# Mutating a nanobody against a PEGA domain-containing protein

The surface covered by this nanobody consisted of several β-strands and a short loop on a PEGA domain-containing protein from Xanthocytophaga. It offered hydrophobic and aromatic side chains, an acidic glutamate, and backbone groups available for hydrogen bonding.

Target sequence, possibly a single domain of the protein: MATPITISAFSDSGWVKVYINGDKVLHGSGTATIELDNGIHFLTYFVQGLPGDNYSVAIVDPPAELWAVKGNLKLNHTTGQHGITI

Starting nanobody: QVQLVETGGGLVQAGGSLRLSCVASGGSVSISAVGWFRQAPGKERDFVAGILYIGDKLYYQDSVKGRFTISRDNAKNTVYLQMNSLKPEDTAVYYCKAGVVDVRNGSVSYHVWGRGTLVTVSS

Co-folded model of the target and the binder:
């Protein structure tokens, strides 16, 4: 059984990549929908750019899995991880 | 370490109103999203309403649109669910679920569930 998950990512002038369980699902600003089976999954994101650049990564659907990170780069890059349980 | 506590549940007549609160305490976290869910006896836990803090995007289950309103107060780390025009079928244990980011390690985020608050709507 699989649950569709919609991910949104943004970065000002840099690059953003989002992975689920090691598989790239987004390259650059935009949205992607993937299906996740029951169980534990990991979202990993990487952002590159200039100090001060704004970025965000979010799960925007389904409502049961809503999550976001929003920030600005302190250096030329940042990374993070979010655990998803379906 | 982070705890969510729901309050505001109780017994109310059909047509009445209740306001539920979801208060986050403990730990060094910031909240990025909150969802309200409900579980009636013998049923699965169903989504009711949610808020994504980025852009203040609001989500409502169709059966509660126009009757329930989700809102937040960041200063109090609290999310509210205003429930108006309550019906007996709204009877359930209501839970909040938060998406949180650990402020000490901003690279880590996860979800936390509250313990639930009972809402009983009598006819």
């Amino acid at each position: 059984m699989a649950t569709p998950i919609t991910i949104s990512a943004f970065s000002d002038s840099g690059w953003v990549k989002v992975y689920i369980n090691g598989d790239k699902v987004l390259h650059g600003s935009g949205t992607a929908t993937i299906e996740l089976d029951n169980g534990i999954h990991f979202l990993t994101y990487f952002v590159q750019g200039l100090p001060g650049d704004n970025y965000s990564v979010a799960i925007v659907d389904p409502p049961a899995e809503l999550w976001a990170v929003k920030g600005n780069l302190k250096l030329n890059h940042t990374t993070g991880q979010h655990g998803i349980t379906i | 370490q982070v705890q969510l506590v729901e309050t505001g549940g109780g017994l109310v007549q059909a047509g009445g109103s209740l306001r539920l609160s979801c208060v986050a305490s403990g730990g060094s976290v910031s909240i990025s999203a909150v969802g309200w869910f409900r579980q009636a006896p013998g049923k699965e836990r169903d989504f009711v309403a949610g808020i994504l803090y980025i852009g203040d995007k609001l989500y409502y289950q169709d059966s509660v649109k126009g009757r329930f309103t989700i809102s937040r107060d960041n200063a109090k780390n609290t999310v509210y669910l205003q429930m108006n025009s309550l019906k007996p079928e709204d009877t359930a244990v209501y839970y909040c679920k938060a998406g949180v980011v650990d402020v000490r390690n901003g690279s880590v985020s996860y979800h936390v569930w509250g313990r639930g608050t009972l809402v009983t709507v009598s006819s």

At the start, binder residues A33, F37, F47, L52, Y59 and K97 gathered around the target loop from P63 to L66. The binder's third complementarity-determining region (CDR3) ran along target residues T79 to G83. Numbering is sequential along each chain and follows no antibody scheme.

All structures, and all judgments of stronger or weaker binding, came from computation rather than measurement. Each step began from the best design so far.

## Step 1: G50L and K97Y

G50 in CDR2 grazed target L66, while K97 in CDR3 formed a salt bridge with target E65 and a hydrogen bond to the A64 backbone. Predicted affinity fell sharply, and the variant could not be placed reliably. Tyrosine cannot form that salt bridge, and leucine may have crowded the loop.

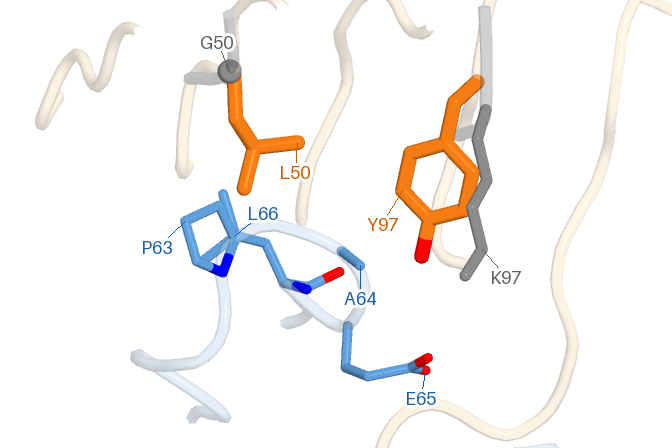
K97Y and G50L overlaid on the earlier pose near target P63 to L66, with old side chains gray, new ones orange and target residues blue. Each close-up shows one of several predicted models, with close polar atoms joined by dashes; the text follows the consensus of the predictions, so the two can differ.

## Step 2: I54L and H111Y

I54 in CDR2 rested against target A68 and K70. H111 in CDR3 lay against target E65 and hydrogen-bonded to the L66 backbone. The pair raised predicted affinity greatly, and both mutations were carried forward.

L54 kept the old contacts and added target S56. Y111 packed against target E65, W67 and H82, forming hydrogen bonds to the E65 backbone and to H82. The longer aromatic side chain plausibly helped by spanning the loop and the neighboring strands, although its contribution was not separated from leucine's.

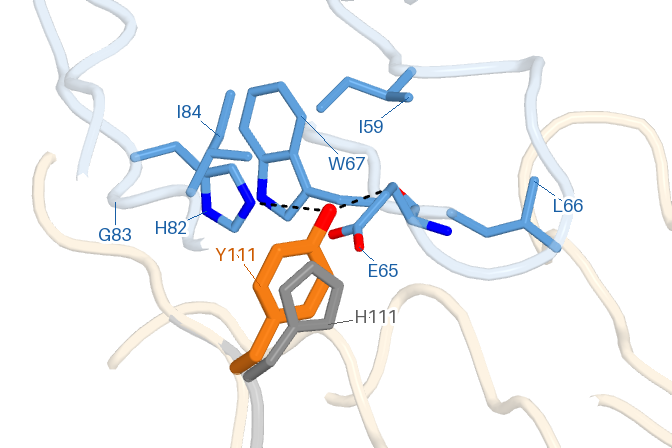
H111Y among target E65, L66, W67 and H82.

## Step 3: S32G and S109T

S32 in CDR1 touched target A68 and hydrogen-bonded to its backbone. S109 in CDR3 nestled against target W67 and hydrogen-bonded to W67, Q81 and H82. A large fall in predicted affinity followed, with no dependable pose. Glycine removed a hydroxyl, and threonine's extra methyl group may not have fitted the serine's niche.

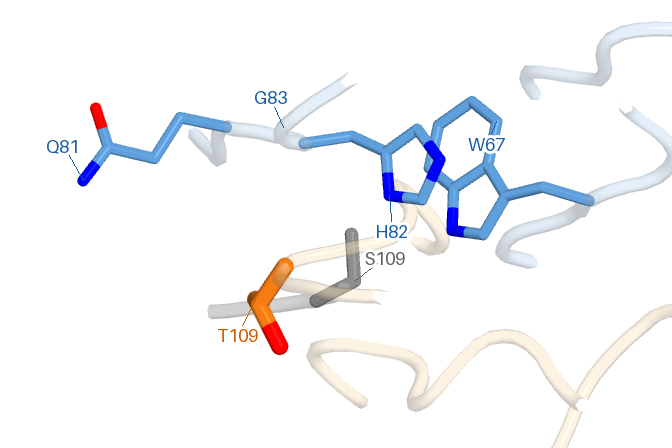
S109T overlaid on the earlier pose beside target W67, Q81 and H82.

## Step 4: S32I and Y59S

S32 bonded to the target A68 backbone. Y59 in CDR2 covered target P63 and L66 and hydrogen-bonded to the V60 backbone. Predicted affinity dropped steeply, leaving the binding mode uncertain. Serine was probably too short to replace tyrosine, and isoleucine's side chain cannot hydrogen-bond.

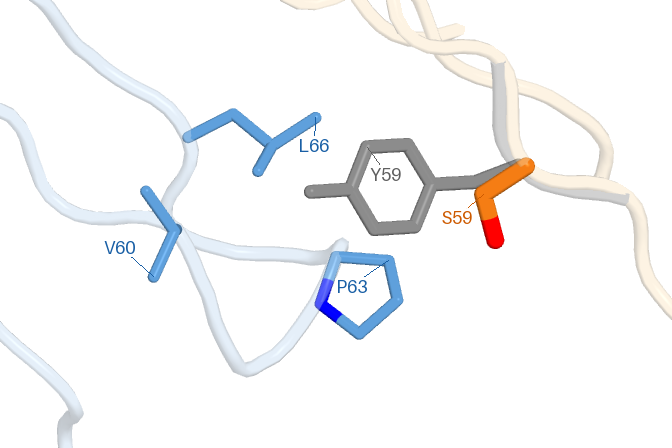
Y59S overlaid on the earlier pose near target V60, P63 and L66.

## Step 5: V100S and S107A

Within CDR3, V100 brushed target W67, and S107 shared a backbone-to-backbone hydrogen bond with target Q81. Predicted affinity fell far, and no trustworthy complex emerged. The contacts do not readily explain this, since alanine can make the same backbone bond.

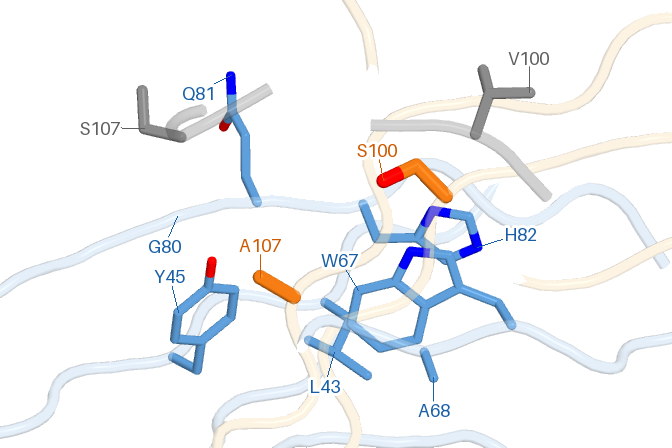
S107A and V100S overlaid on the earlier pose near target Y45, W67 and Q81.

## Step 6: Y110L and Y111W

Y110 bonded through its backbone to target H82, and Y111 linked target E65, W67 and H82. Replacing both lowered predicted affinity greatly, and the pose was uncertain. Tryptophan is bulkier than tyrosine and lacks its hydroxyl, so it may have suited neither the space nor the hydrogen-bond partners.

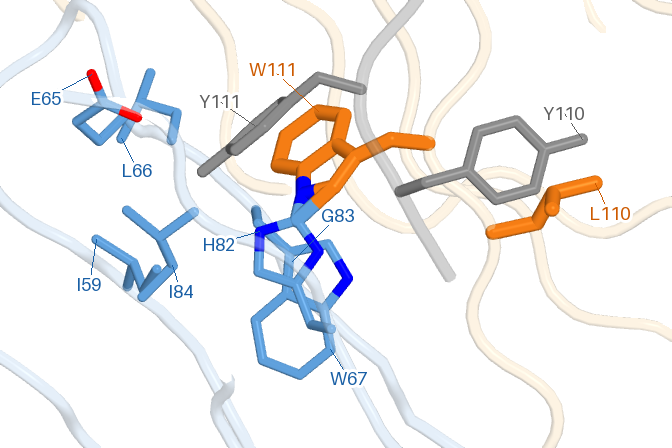
Y111W and Y110L with target E65, W67 and H82.

## Step 7: L54D and S109D

L54 lay against target S56, A68 and K70, while S109 bonded to target W67, Q81 and H82. With aspartate at both positions, predicted affinity plunged and no reliable pose was found. Stripping water from charged groups is costly, which may have penalized either mutation.

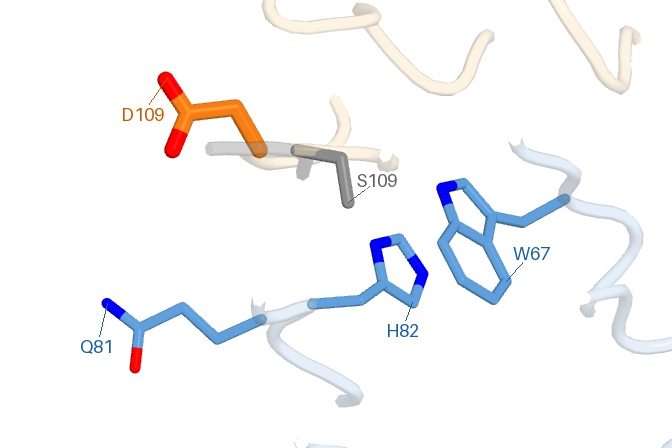
S109D overlaid on the earlier pose beside target W67, Q81 and H82.

## Step 8: I51W and S107F

I51 in CDR2 made marginal contact with target L66, and S107 paired with the target Q81 backbone. Predicted affinity fell. W51 remained marginal, while F107 lost the hydrogen bond and only skimmed target Y45 and T78 to Q81. The large rings apparently gained too little packing to compensate.

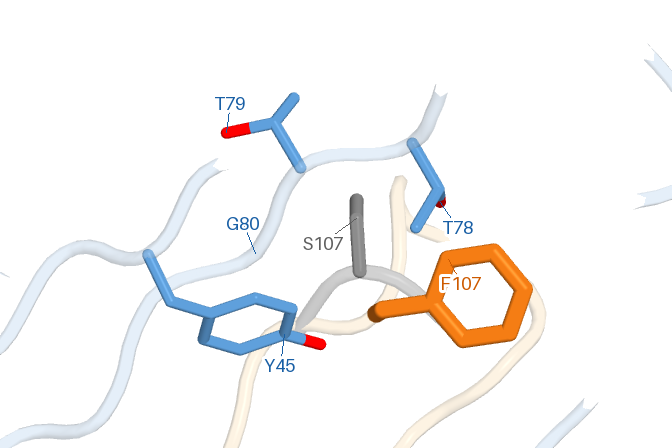
S107F near target Y45, T78, T79 and G80.

## Step 9: L54M and Y111R

L54 contacted target S56, A68 and K70, and Y111 sat against target E65, W67 and H82. The result was a steep fall in predicted affinity, without a credible pose. Arginine might in principle pair with target E65, but its flexible chain was perhaps a poor substitute for the ring.

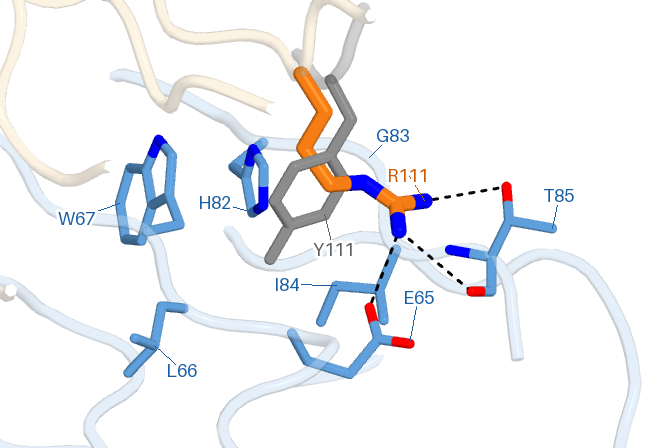
Y111R with target E65, W67 and H82.

## Step 10: K97L and G99Y

K97 bonded to target A64 and E65, while nearby G99 lightly touched target L66 and W67. Predicted affinity fell heavily, and the binder's placement became unclear. As in step 1, loss of the lysine's charge coincided with enlargement of a glycine, and either could have been responsible.

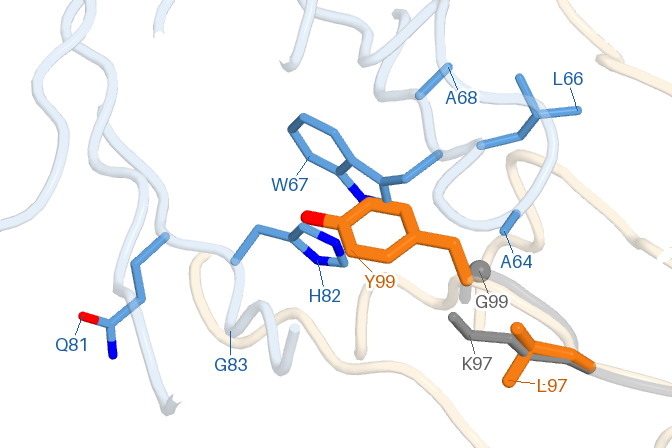
K97L and G99Y overlaid on the earlier pose near target A64, L66 and W67.

## Step 11: Y59W and Y110T

Y59 engaged target V60, P63 and L66, and the Y110 backbone bonded to target H82. Predicted affinity declined sharply. W59 still covered target P63 and L66 but lost the bond to V60, and T110 merely grazed target H82. Binder S109 also lost a bond to the target Q81 backbone. Retained packing apparently could not offset the missing hydrogen bonds.

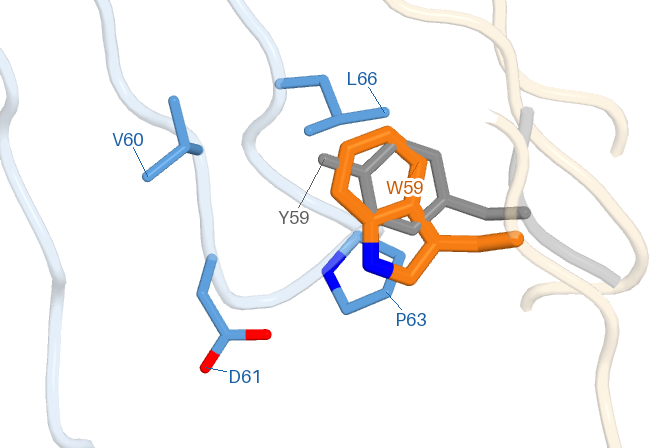
Y59W beside target V60, D61, P63 and L66.

## Step 12: I51W and Y111N

I51 scarcely reached target L66, whereas Y111 both packed and hydrogen-bonded at target E65 and H82. These mutations brought a large fall in predicted affinity. W51 added no contact, and N111 only brushed target H82 and G83, suggesting that asparagine was too short to span the site.

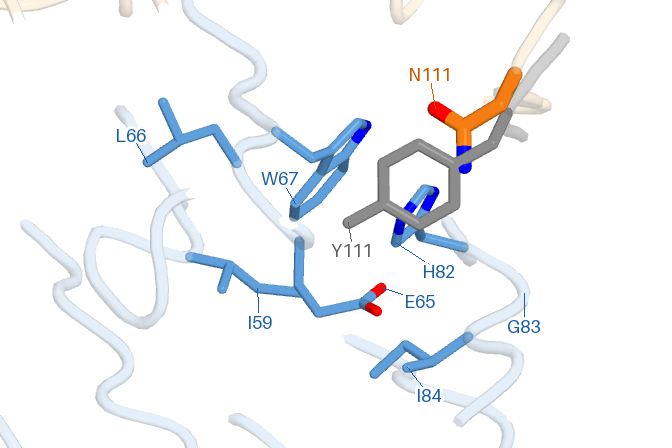
Y111N among target E65, W67, H82 and G83.

## Step 13: L54N and Y111T

L54 rested on target S56, A68 and K70, and Y111 on target E65, W67 and H82. Predicted affinity went down, and the pose shifted. N54 had no consistent partner, and T111 kept only a hydrogen bond to target H82.

Binder S32 traded its bond to target A68 for one to the K70 backbone and gained contact with V69. Target W67 met binder A33 in place of L52, and binder K97 lost its salt bridge. The new contacts seemingly repaid only part of the loss.

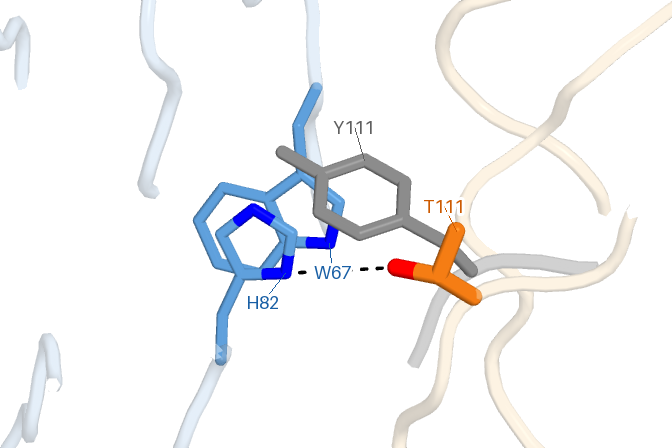
Y111T near target W67 and H82, with the old binder overlaid on the new pose.

## Step 14: G106T and Y111L

G106 in CDR3 grazed target Y45, while Y111 hydrogen-bonded to target E65 and H82. Predicted affinity fell greatly, with no convincing arrangement of the complex. Leucine's side chain offers no hydrogen bonds, and threonine may have disturbed the shape of CDR3.

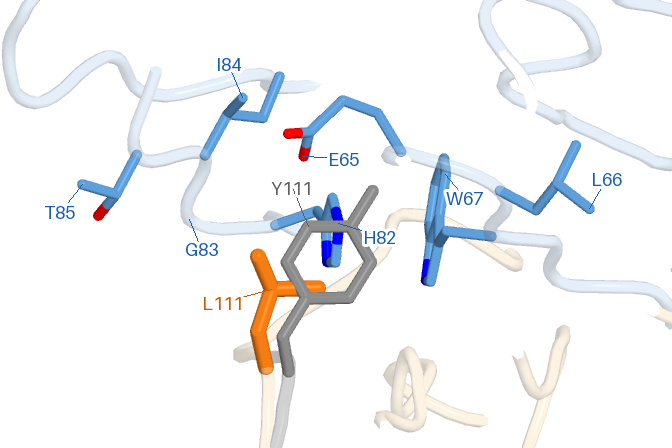
Y111L overlaid on the earlier pose beside target E65, W67 and H82.

## Step 15: S107L and Y111S

S107 paired with the target Q81 backbone, and Y111 spanned target E65, W67 and H82. The variant showed a steep drop in predicted affinity. L107 kept the backbone bond and gained packing against target T79, but S111 hardly reached target H82. Losing the tyrosine's contacts probably outweighed that addition.

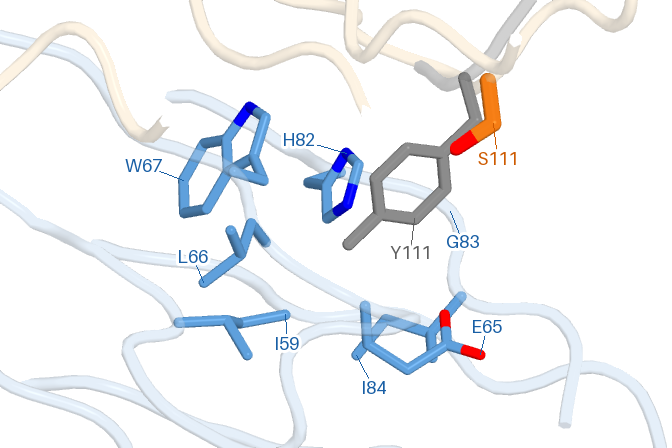
Y111S among target E65, W67 and H82.

## Step 16: V103R and G106P

V103 in CDR3 had no persistent target contact, and G106 just reached target Y45. Predicted affinity rose, making this the best design so far, and both mutations were carried forward.

R103 likewise had no steady partner, and P106 only brushed target Y45 and V69, so their direct contacts explain little. Proline restricts the backbone and may have favored a suitable CDR3 shape, but arginine could also have contributed.

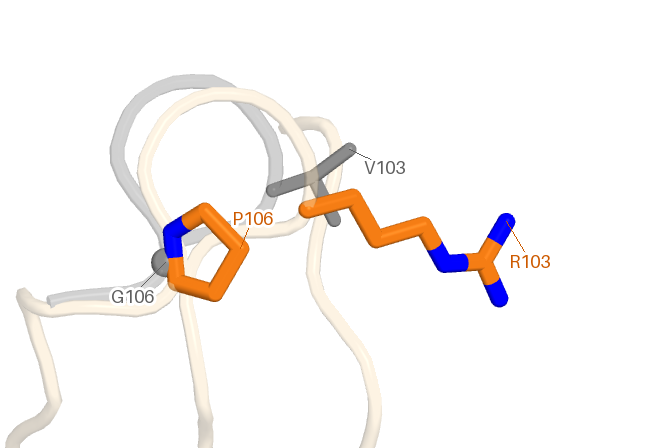
G106P and V103R, with no target residue close enough to be drawn.

## Step 17: G50L and S109T

G50 lightly touched target L66, while S109 hydrogen-bonded to target W67, H82 and the Q81 backbone. Predicted affinity fell sharply, and the pose was unresolved. Both mutations had accompanied large losses with other partners, consistent with limited room at either site, though neither was tested alone.

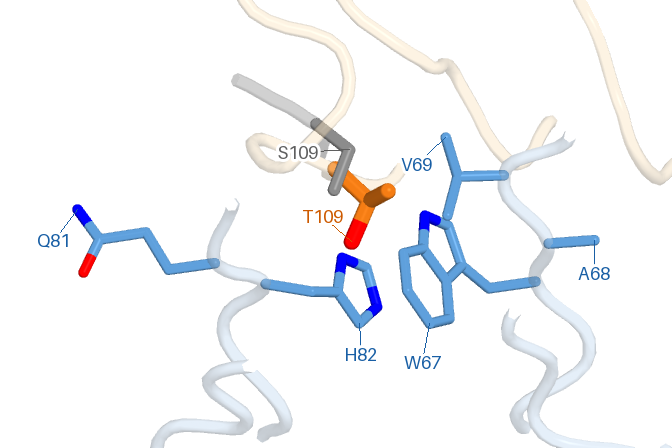
S109T overlaid on the earlier pose near target W67, Q81 and H82.

## Step 18: G50S and S109E

G50 bordered target L66, and S109 was tucked against target W67. Here predicted affinity dropped far, and no dependable complex was obtained. Glutamate may have been too long and too charged for the serine's niche, and even a small side chain at binder position 50 may have intruded.

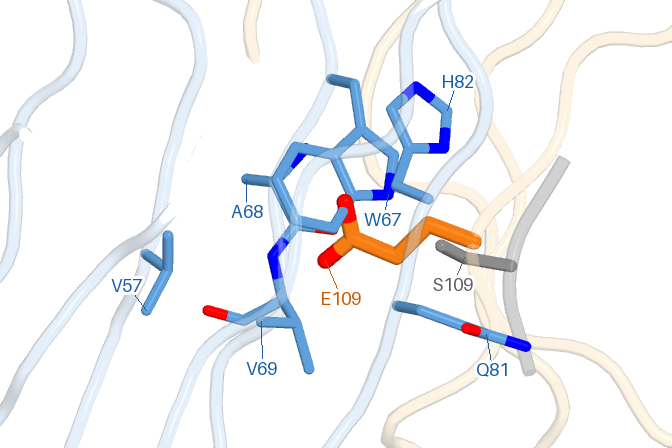
S109E overlaid on the earlier pose near target V57, W67, Q81 and H82.

## Step 19: G99R and Y111F

G99 skimmed target L66, and Y111 combined ring packing with hydrogen bonds to target E65 and H82. A large fall in predicted affinity resulted, with the placement uncertain. Phenylalanine lacks only tyrosine's hydroxyl, but crowding by arginine could equally explain the loss.

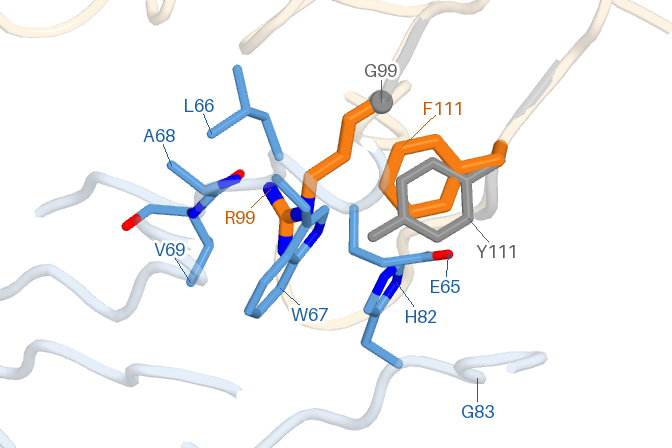
Y111F and G99R overlaid on the earlier pose near target E65, L66, W67 and H82.

## The design with I54L, V103R, G106P and H111Y

The best design overall came from step 16, and its predicted affinity was far above that of the starting nanobody.

Final sequence: QVQLVETGGGLVQAGGSLRLSCVASGGSVSISAVGWFRQAPGKERDFVAGILYLGDKLYYQDSVKGRFTISRDNAKNTVYLQMNSLKPEDTAVYYCKAGVVDRRNPSVSYYVWGRGTLVTVSS

Its interface was modelled with confidence and included additional packing of binder V101 against target V69 and of binder L52 against target V60.

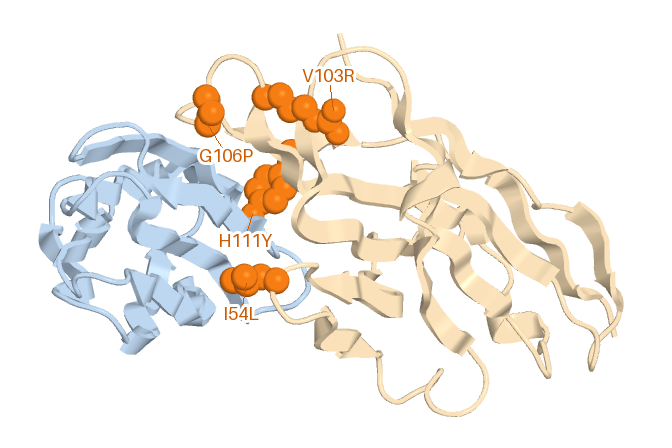
The final complex, with the target pale blue, the binder pale orange and side chains that differ from the start as orange spheres.

## What this target wants from a binder

The predictions favored tyrosine at binder position 111, bridging target E65, W67 and H82, and a small serine at 109, bonding to target W67, Q81 and H82. Around the target loop, they favored lysine at 97 for the salt bridge and tyrosine at 59 for both packing and a hydrogen bond, supported by the binder's hydrophobic A33, F37, F47 and L52, which were never varied. Serine at 32 and leucine at 54 covered target A68, while proline at 106 and arginine at 103 were favored together despite little direct contact.

The predictions argued against enlarging binder G50 or G99, adding bulk or charge at 109, placing aspartate or asparagine at 54, or replacing Y59, K97 or Y111. Because every mutation came in a pair, these preferences for single positions remain inferences.